# Designing a minibinder against bacterial ribosomal protein S23

The binder covers a mostly helical surface of its target, bacterial ribosomal protein S23. Basic and amide side chains lie at one end, phenylalanines form a hydrophobic patch beside them, and glutamates surround a threonine farther along. The 75-residue minibinder lays two helices across this surface.

Target: MELVKQIYKLTENFPSSEAYGLSSQMRRAAVSMPSNIAEGSRRSSKKDFRNFLFNAFGSGAELETQVELVRSLSFGEKLNYQKVDNLLSEVMKMLNTMIFKSNL

Starting binder: MTEKEKKLQEILDFVSKQVKNNVFLLTSALANIIEFPGEDGSEEDDIKYFESLKKRVKRLLKLIIFIAKIRLKKI

The two are predicted to dock like this:
């Protein structure tokens, strides 16, 4: 949930021309990660649990790429990415570990 | 190392990281199908799920290419 809050804070700084496109996509990807993790944890099947983890990981990769897009744009040079970069890296490592351990 | 070479390396590092993530995702999804064939549904459902992941990766690759092009123009 902290990652979601930080993505909303970051995207609040976007110009109004980007508010309905890129910010919406980033917020959706950020929310999808905890949603899929929570849904996966409610499944009794290991196969189903992993599929939800794959969905969360895919959304995280999408979000990482979207953050890099923002960083590459002129308005993005002024933004502070420290909290988002740290939190997203942590969540992606956690998902990698959960996927790997579920194979054991 | 020149400023151009540093920026080029940053682009390559970005692309490499994203390729690694996408390979991990797809290989893990395939391993899940192989390990649990037909446990939760038909083989067709497994293939459909895997195809959906491939579509997501394809869209992401297009975005990665777009970002790389933007960064290369700045060099």
């Amino acid at each position: 949930m902290e990652l979601v809050k930080q993505i909303y804070k970051l995207t609040e700084n976007f110009p109004s021309s980007e508010a309905y496109g890129l910010s919406s996509q980033m917020r959706r990807a950020a929310v999808s990660m905890p949603s899929n993790i929570a849904e996966g944890s409610r499944r009794s099947s290991k196969k189903d649990f992993r599929n939800f983890l794959f969905n969360a990981f895919g959304s995280g990769a999408e979000l990482e790429t979207q953050v890099e897009l923002v960083r590459s744009l002129s308005f993005g040079e002024k933004l502070n990415y420290q909290k988002v970069d740290n939190l997203l890296s942590e969540v992606m490592k956690m998902l990698n570990t959960m996927i790997f351990k579920s194979n054991l | 190392m020149t400023e151009k070479e540093k920026k080029l390396q940053e682009i390559l590092d970005f692309v490499s990281k994203q390729v690694k993530n996408n390979v991990f995702l797809l290989t893990s999804a395939l391993a899940n199908i192989i390990e649990f064939p037909g446990e939760d549904g038909s083989e067709e459902d497994d293939i459909k799920y895997f195809e959906s992941l491939k579509k997501r990766v394809k869209r992401l690759l297009k975005l990665i290419i777009f970002i790389a092009k933007i960064r290369l123009k700045k060099i």

All structures and binding effects described here are computed, not measured. Each mutant is built on and compared with the incumbent, the best design so far. Swaps always refer to the binder.

## Mutant 1: N32F, Y49F, I67T

What happens when N32F, Y49F and I67T enter the starting design?

Prediction: The mutant ranks worse, so the start remains the incumbent. Binder N32 hydrogen-bonds to the target's R50, N51 and K47 backbone, and binder Y49 to the target's N55 and N51 backbone. Phenylalanine packs at both sites but cannot make these bonds. Binder E35 also loses its salt bridge to target R50, and position 67 leaves target T65. The disrupted polar network is a plausible cause, though no swap is isolated.

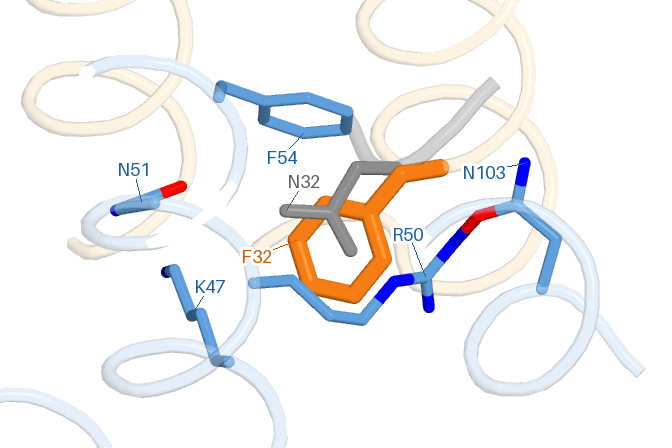
N32F near target K47, R50, N51 and F54, with the old side chain gray, the new one orange and target residues blue. Throughout, dashed lines are the polar contacts of just the one model drawn; the text follows the consensus of the predictions, so the two can differ.

## Mutant 2: K20D, I67V

How does the design respond to a charge reversal, K20D, and a smaller side chain, I67V?

Prediction: The pair is expected to enhance affinity and is carried forward. Valine keeps the packing against target E68 and L69 while giving up T65. Binder position 20 has no lasting contact before or after. Elsewhere, binder K74 gains a salt bridge to target E77, and the binder's E39 backbone bonds to target K47, so the benefit may be indirect.

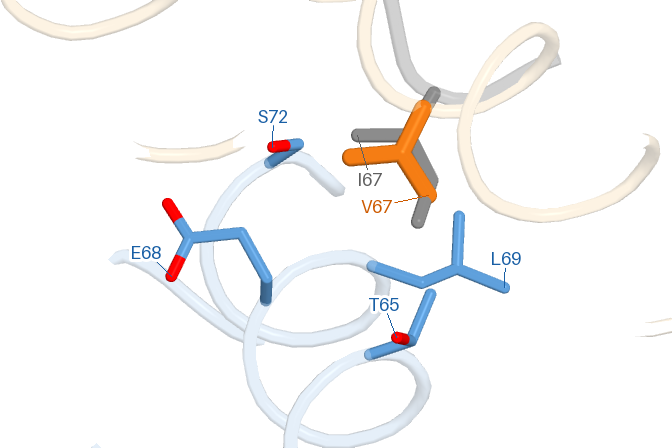
I67V beside target T65, E68, L69 and S72.

## Mutant 3: F14Y, N21Y

What do the tyrosines of F14Y and N21Y bring to the first helix?

Prediction: They are expected to hurt, and the incumbent stays. Binder Y14 hydrogen-bonds to target T65 where phenylalanine packs against it. Binder Y21 keeps the bond to target E64 and extends to A61 and M92. These added contacts do not explain the decline.

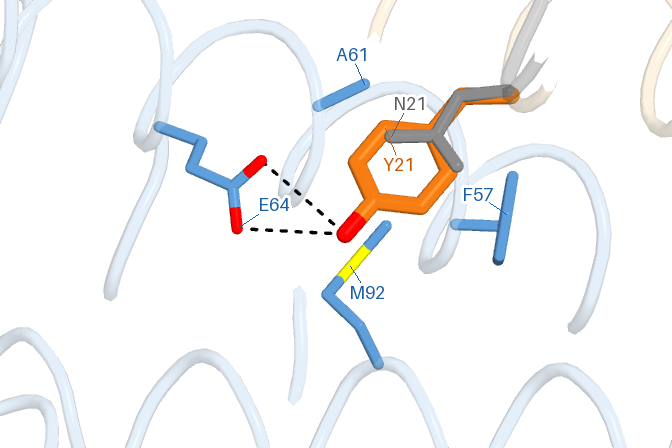
N21Y among target F57, A61, E64 and M92.

## Mutant 4: N21R, F24K, Y49L

Suppose N21R and F24K add positive charge while Y49L removes a ring. What follows?

Prediction: The combination is computed to be unfavorable and is dropped. Binder R21 forms a salt bridge with target E64. However, binder F24 rests on target F57, N96 and I99, whereas lysine reaches only F100. Binder L49 also lacks the tyrosine's hydrogen bonds. Placing a charge on a largely hydrophobic patch probably contributes.

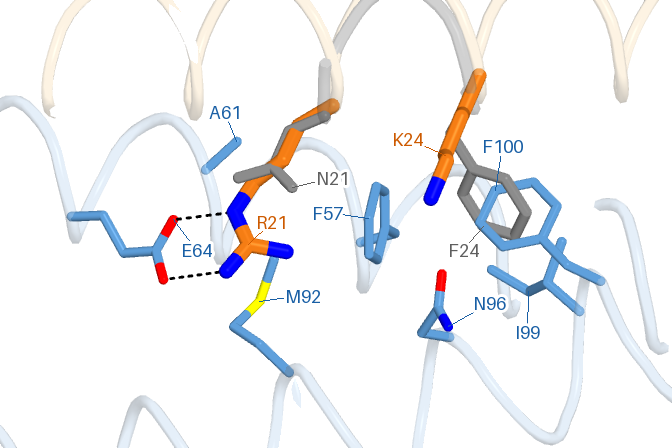
N21R and F24K with target F57, E64, M92, N96, I99 and F100.

## Mutant 5: Q18M, Y49F

Does it matter when Q18M and Y49F remove polar groups?

Prediction: The mutant ranks about the same, leaving the incumbent in place. Binder Q18 bonds to target E64 and T65, while methionine simply lies against E64. Binder F49 packs against target N51, F54 and N55 without the tyrosine's bonds. Packing may compensate for the lost bonds, or the swaps may offset each other.

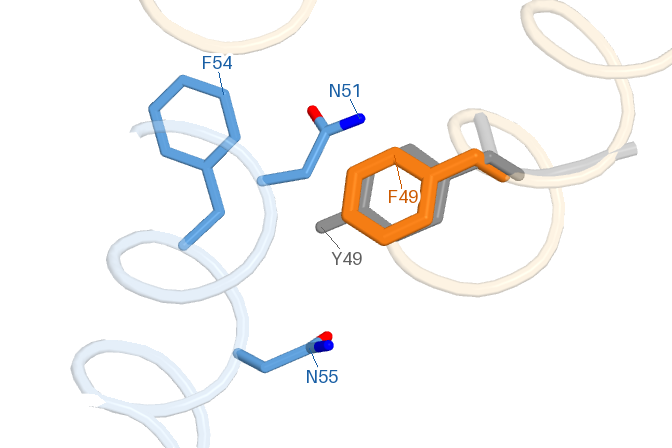
Y49F beside target N51, F54 and N55.

## Mutant 6: F24W, L60N, V67T

Where does a larger ring, F24W, lead alongside the polar swaps L60N and V67T?

Prediction: The set is expected to reduce affinity and is not kept. Binder W24 and T67 touch the same target residues as their predecessors. Binder L60 spans target A61, E62 and T65, but asparagine here meets only E62. Lost packing without a replacement hydrogen bond may matter, although any of the swaps could be responsible.

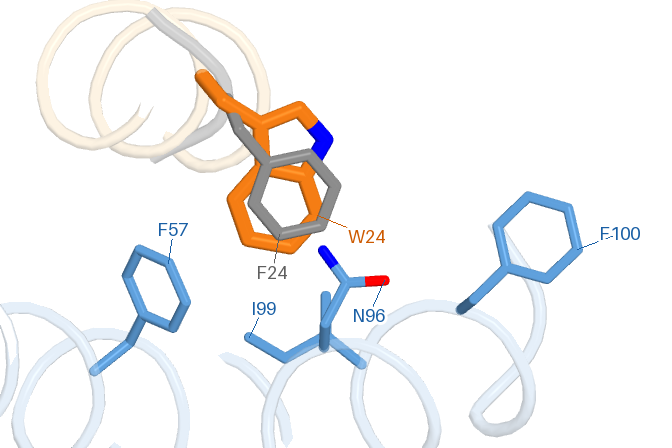
F24W against target F57, N96, I99 and F100.

## Mutant 7: F14L, K17E

What is the effect of F14L together with the charge reversal K17E?

Prediction: The computed effect is strongly negative, and the incumbent stands. In the incumbent, binder F14 covers target T65 and E68, and binder K17 pairs with target E64. The mutant cannot be placed reliably, so its contacts are unknown. Repulsion between the new glutamate and target E64 is a reasonable suspect, as is the missing ring.

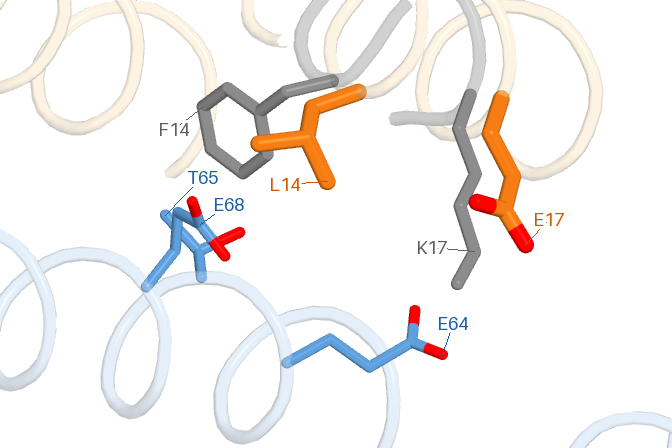
F14L and K17E, overlaid on the earlier design's pose, near target E64, T65 and E68.

## Mutant 8: N32L, E35L, L60F

How does a more hydrophobic face, made by N32L, E35L and L60F, fare?

Prediction: It ranks far worse and is discarded. No trustworthy arrangement of the complex emerges. Leucines can reproduce neither binder N32's hydrogen bonds nor binder E35's salt bridge to target R50, which suggests that this basic end needs polar partners. Phenylalanine at binder position 60 might also fit poorly.

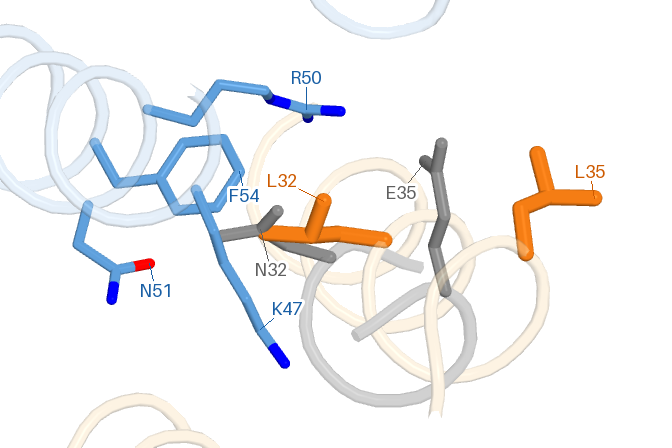
N32L and E35L with target K47, R50, N51 and F54.

## Mutant 9: S28T, L60N, I64T

What if L60N comes with S28T and I64T?

Prediction: This combination is expected to help and becomes the incumbent. Binder N60 and T64 both hydrogen-bond to target T65, where leucine and isoleucine only pack. Binder T28, with its extra methyl group, keeps target F54 and adds I99. Since L60N lacks the T65 bond in mutant 6, its value may depend on its neighbours.

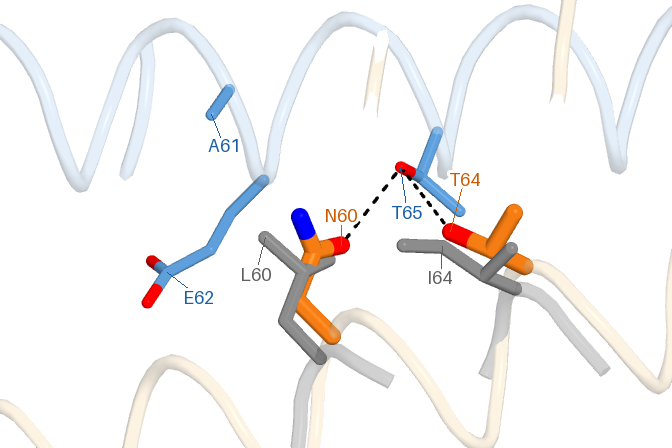
L60N and I64T beside target A61, E62 and T65.

## Mutant 10: E43P, R59E

What do E43P and R59E, both in the second helix, do to the ranking?

Prediction: Expected affinity is essentially unchanged, and the pair is not adopted. Neither position holds a persistent target contact with either side chain, which fits the neutral result.

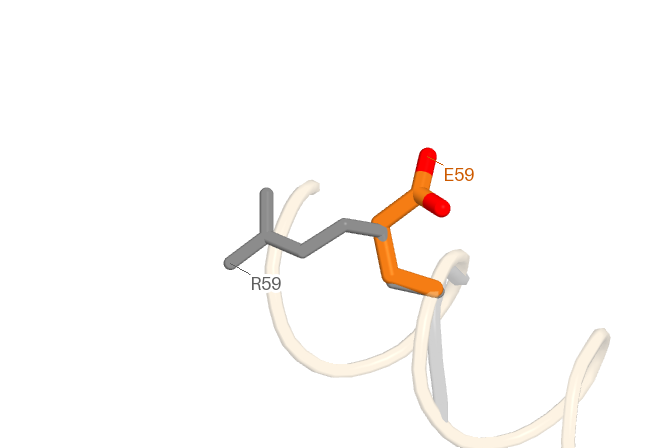
R59E, with no target residue near enough to draw.

## Mutant 11: K17R, P37A, E43P

And how does E43P fare with K17R and the loop swap P37A?

Prediction: The trio is computed to be favorable and is carried forward. Binder R17 preserves the salt bridge to target E64. P37A removes a glancing contact with target K47, whose backbone hydrogen bonding with the binder shifts from F36 and E39 to D40. Binder P43 stays off the interface. A resettled loop or the arginine could account for the gain.

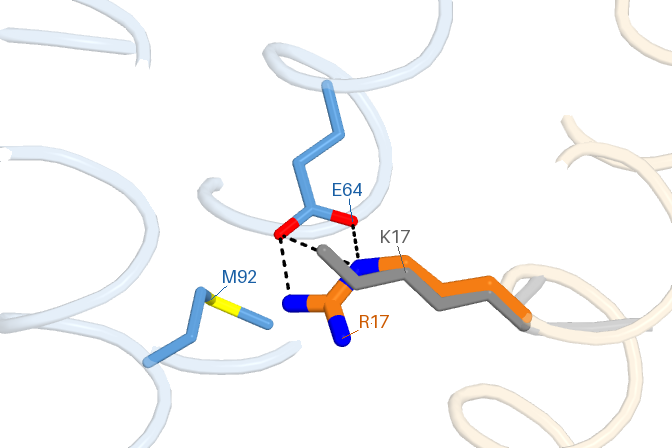
K17R near target E64 and M92.

## Mutant 12: A31E, F50Y

What comes of adding a charge with A31E and a hydroxyl with F50Y?

Prediction: The predicted effect is negative, so neither stays. Binder A31 grazes target L104, the glutamate grazes target N103, and binder position 50 has no stable partner on the target either way. The contacts offer no clear explanation.

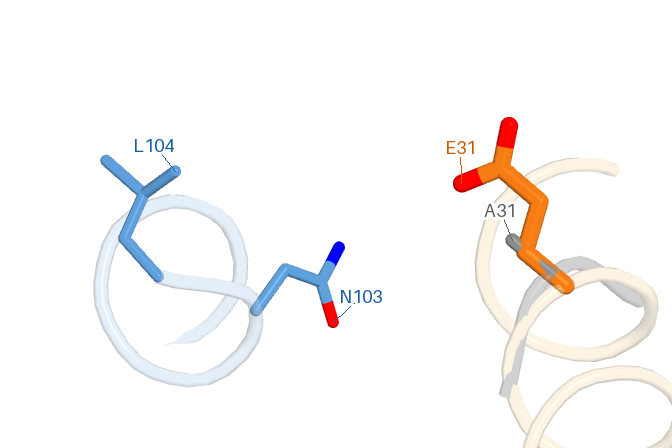
A31E near target N103 and L104.

## Mutant 13: Q18R, N60H

How do the larger polar side chains of Q18R and N60H compare with the amides?

Prediction: The mutant ranks about level with the incumbent, which remains. Binder H60 keeps the bond to target T65 and adds one to the A61 backbone. Meanwhile, target E64 loses its polar links to binder positions 17, 18 and 21. Gains and losses may cancel.

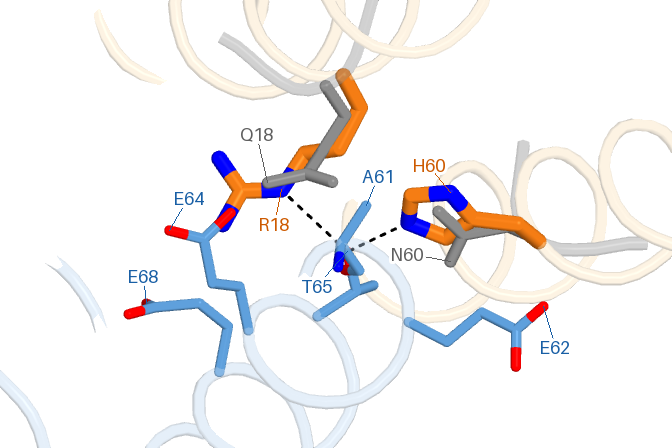
N60H and Q18R among target A61, E62, E64 and T65.

## Mutant 14: N32E, Y49T, N60V

What should we expect from N32E, Y49T and N60V together?

Prediction: They are expected to reduce affinity sharply and are rejected. The modelled placement is too uncertain to give contacts. All the replaced residues hydrogen-bond to the target in the incumbent. Glutamate might seem suited to target K47 and R50, but unlike asparagine its side chain cannot donate a hydrogen bond, which may be part of the cost.

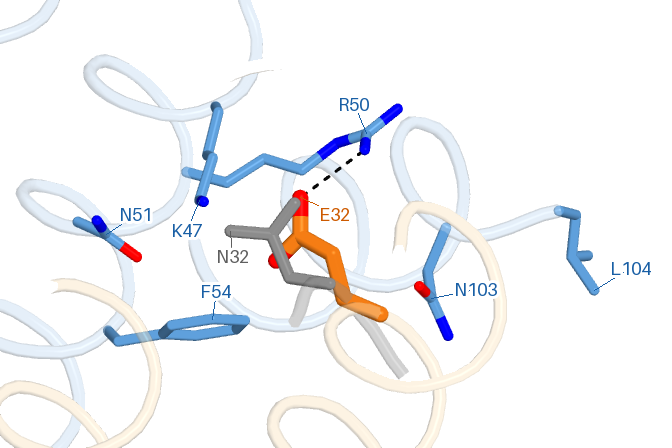
N32E with target K47, R50, N51 and F54.

## Mutant 15: F24M, L63T

Which way do F24M and L63T move the design?

Prediction: The pair is computed to be unfavorable, and the incumbent holds. Like the earlier lysine, binder M24 leaves target F57, N96 and I99 for F100. Binder T63 still touches target T65, while binder N21 loses its bond to target E64. The patch seems to prefer phenylalanine's shape to a flexible chain.

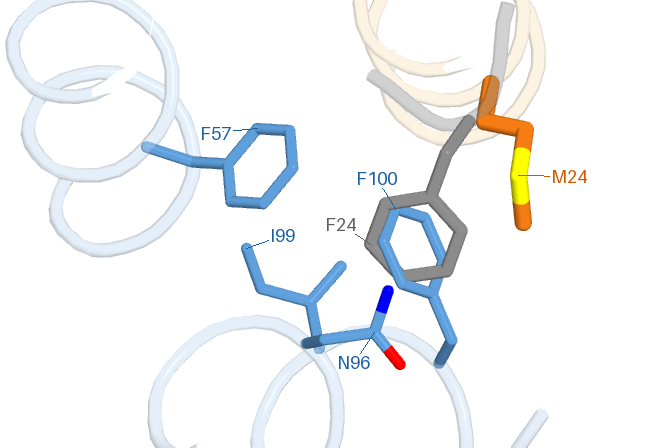
F24M beside target F57, N96, I99 and F100.

## Mutant 16: N21Y, T28I

What does the added bulk of N21Y and T28I do?

Prediction: The mutant ranks worse and is set aside. Binder Y21 again adds target A61 and M92, while binder I28 keeps target F54 and I99 but loses L104. Binder Q18 trades its bond to target E64 for the A61 backbone. Every mutant with a large residue at binder position 21 ranks worse, hinting at limited room.

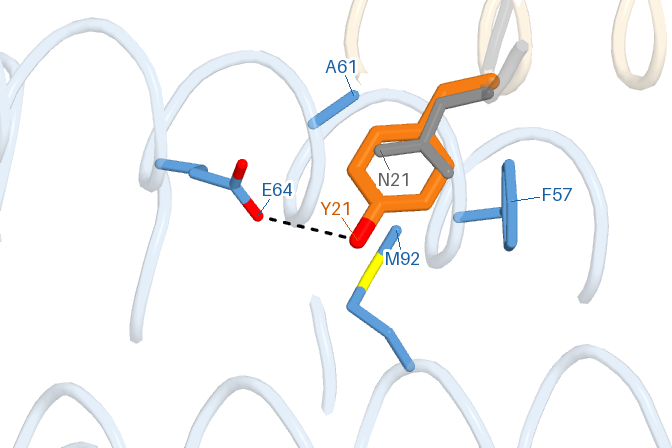
N21Y with target F57, A61, E64 and M92.

## Mutant 17: S16N, N22S

What results from exchanging small polar residues through S16N and N22S?

Prediction: The predicted effect is positive, making this the incumbent. Neither position engages the target steadily, before or after. Nearby, binder R17 gains packing against target E64 and binder N21 against target A61, while binder Q18 loses its bond to target T65. A subtle helix adjustment is possible, but the contacts do not settle the cause.

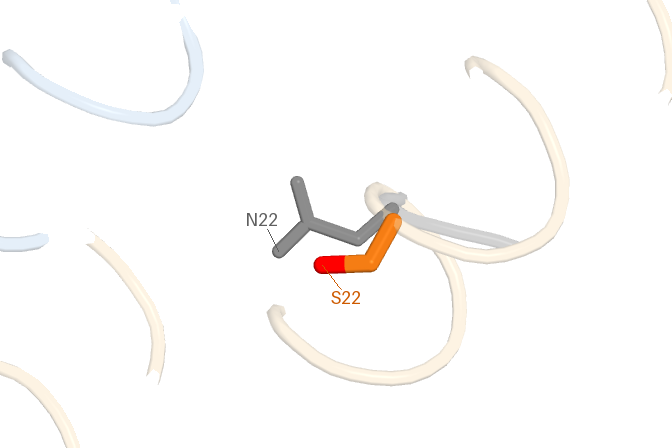
N22S, with no target residue within drawing distance.

## Mutant 18: V67Y, I70H, R71Y

How does the second helix respond to the rings of V67Y, I70H and R71Y?

Prediction: They are expected to hurt greatly and are not retained. Binder Y67 keeps target L69 but loses E68, and binder Y71 exchanges a salt bridge with target E68 for packing against S72. Binder H70 loses isoleucine's faint contacts, and binder L63 and F66 also disengage. Bulky rings may dislodge this end of the helix.

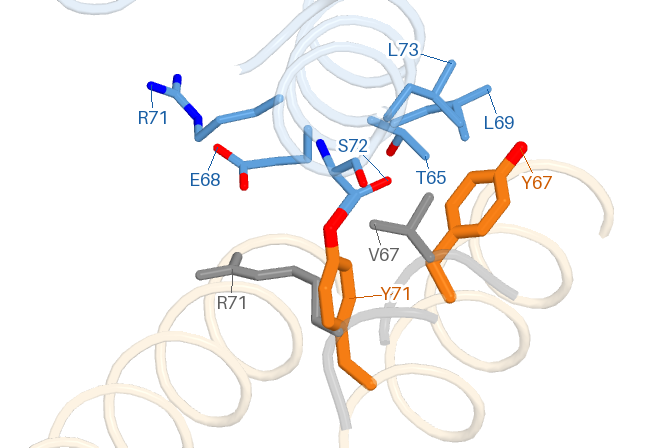
V67Y and R71Y near target T65, E68, L69 and S72.

## What this target wants from a binder

The overall best is mutant 17, which ranks far better than the start and has a confidently predicted interface. It carries S16N, K17R, K20D, N22S, S28T, P37A, E43P, L60N, I64T and I67V.

Final binder: MTEKEKKLQEILDFVNRQVDNSVFLLTTALANIIEFAGEDGSPEDDIKYFESLKKRVKRNLKLTIFVAKIRLKKI

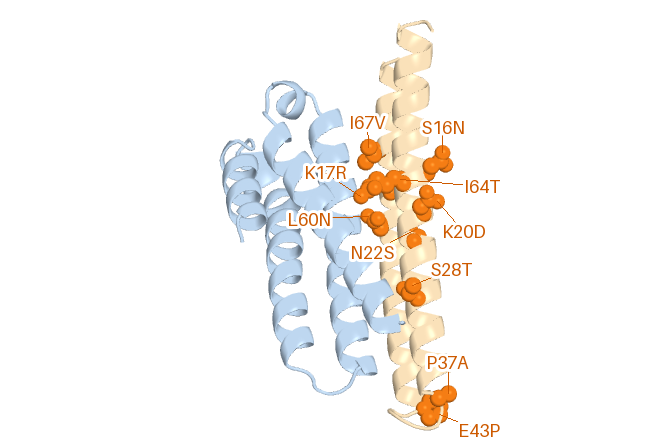
The final complex, with the target pale blue, the binder pale orange and side chains that differ from the start as orange spheres.

Because swaps always come in groups, preferences at single positions are inferences. At the target's K47, R50 and N51, the predictions favor polar partners: binder N32, supported by acidic E35, D40 and D46. Nearby, binder position 49 appears to accept tyrosine or phenylalanine. Over the target's F54, F57 and I99, they favor close packing by binder F24, L25, T28 and A29, with a compact N21 alongside.

Along the acidic stretch, the favored design pairs binder R17, R56, R71 and K74 with target E64, E62, E68 and E77, respectively. Binder N60 and T64 hydrogen-bond to target T65, with binder F14, L63, F66 and V67 providing packing around target T65, E68 and L69.

The predictions argue against replacing binder N32 with a hydrophobic or acidic residue, replacing F24, enlarging position 21, putting negative charge at 17, or loading 67, 70 and 71 with rings. They favor matching charge, hydrogen bonding and size to each part of the surface over simply adding contacts.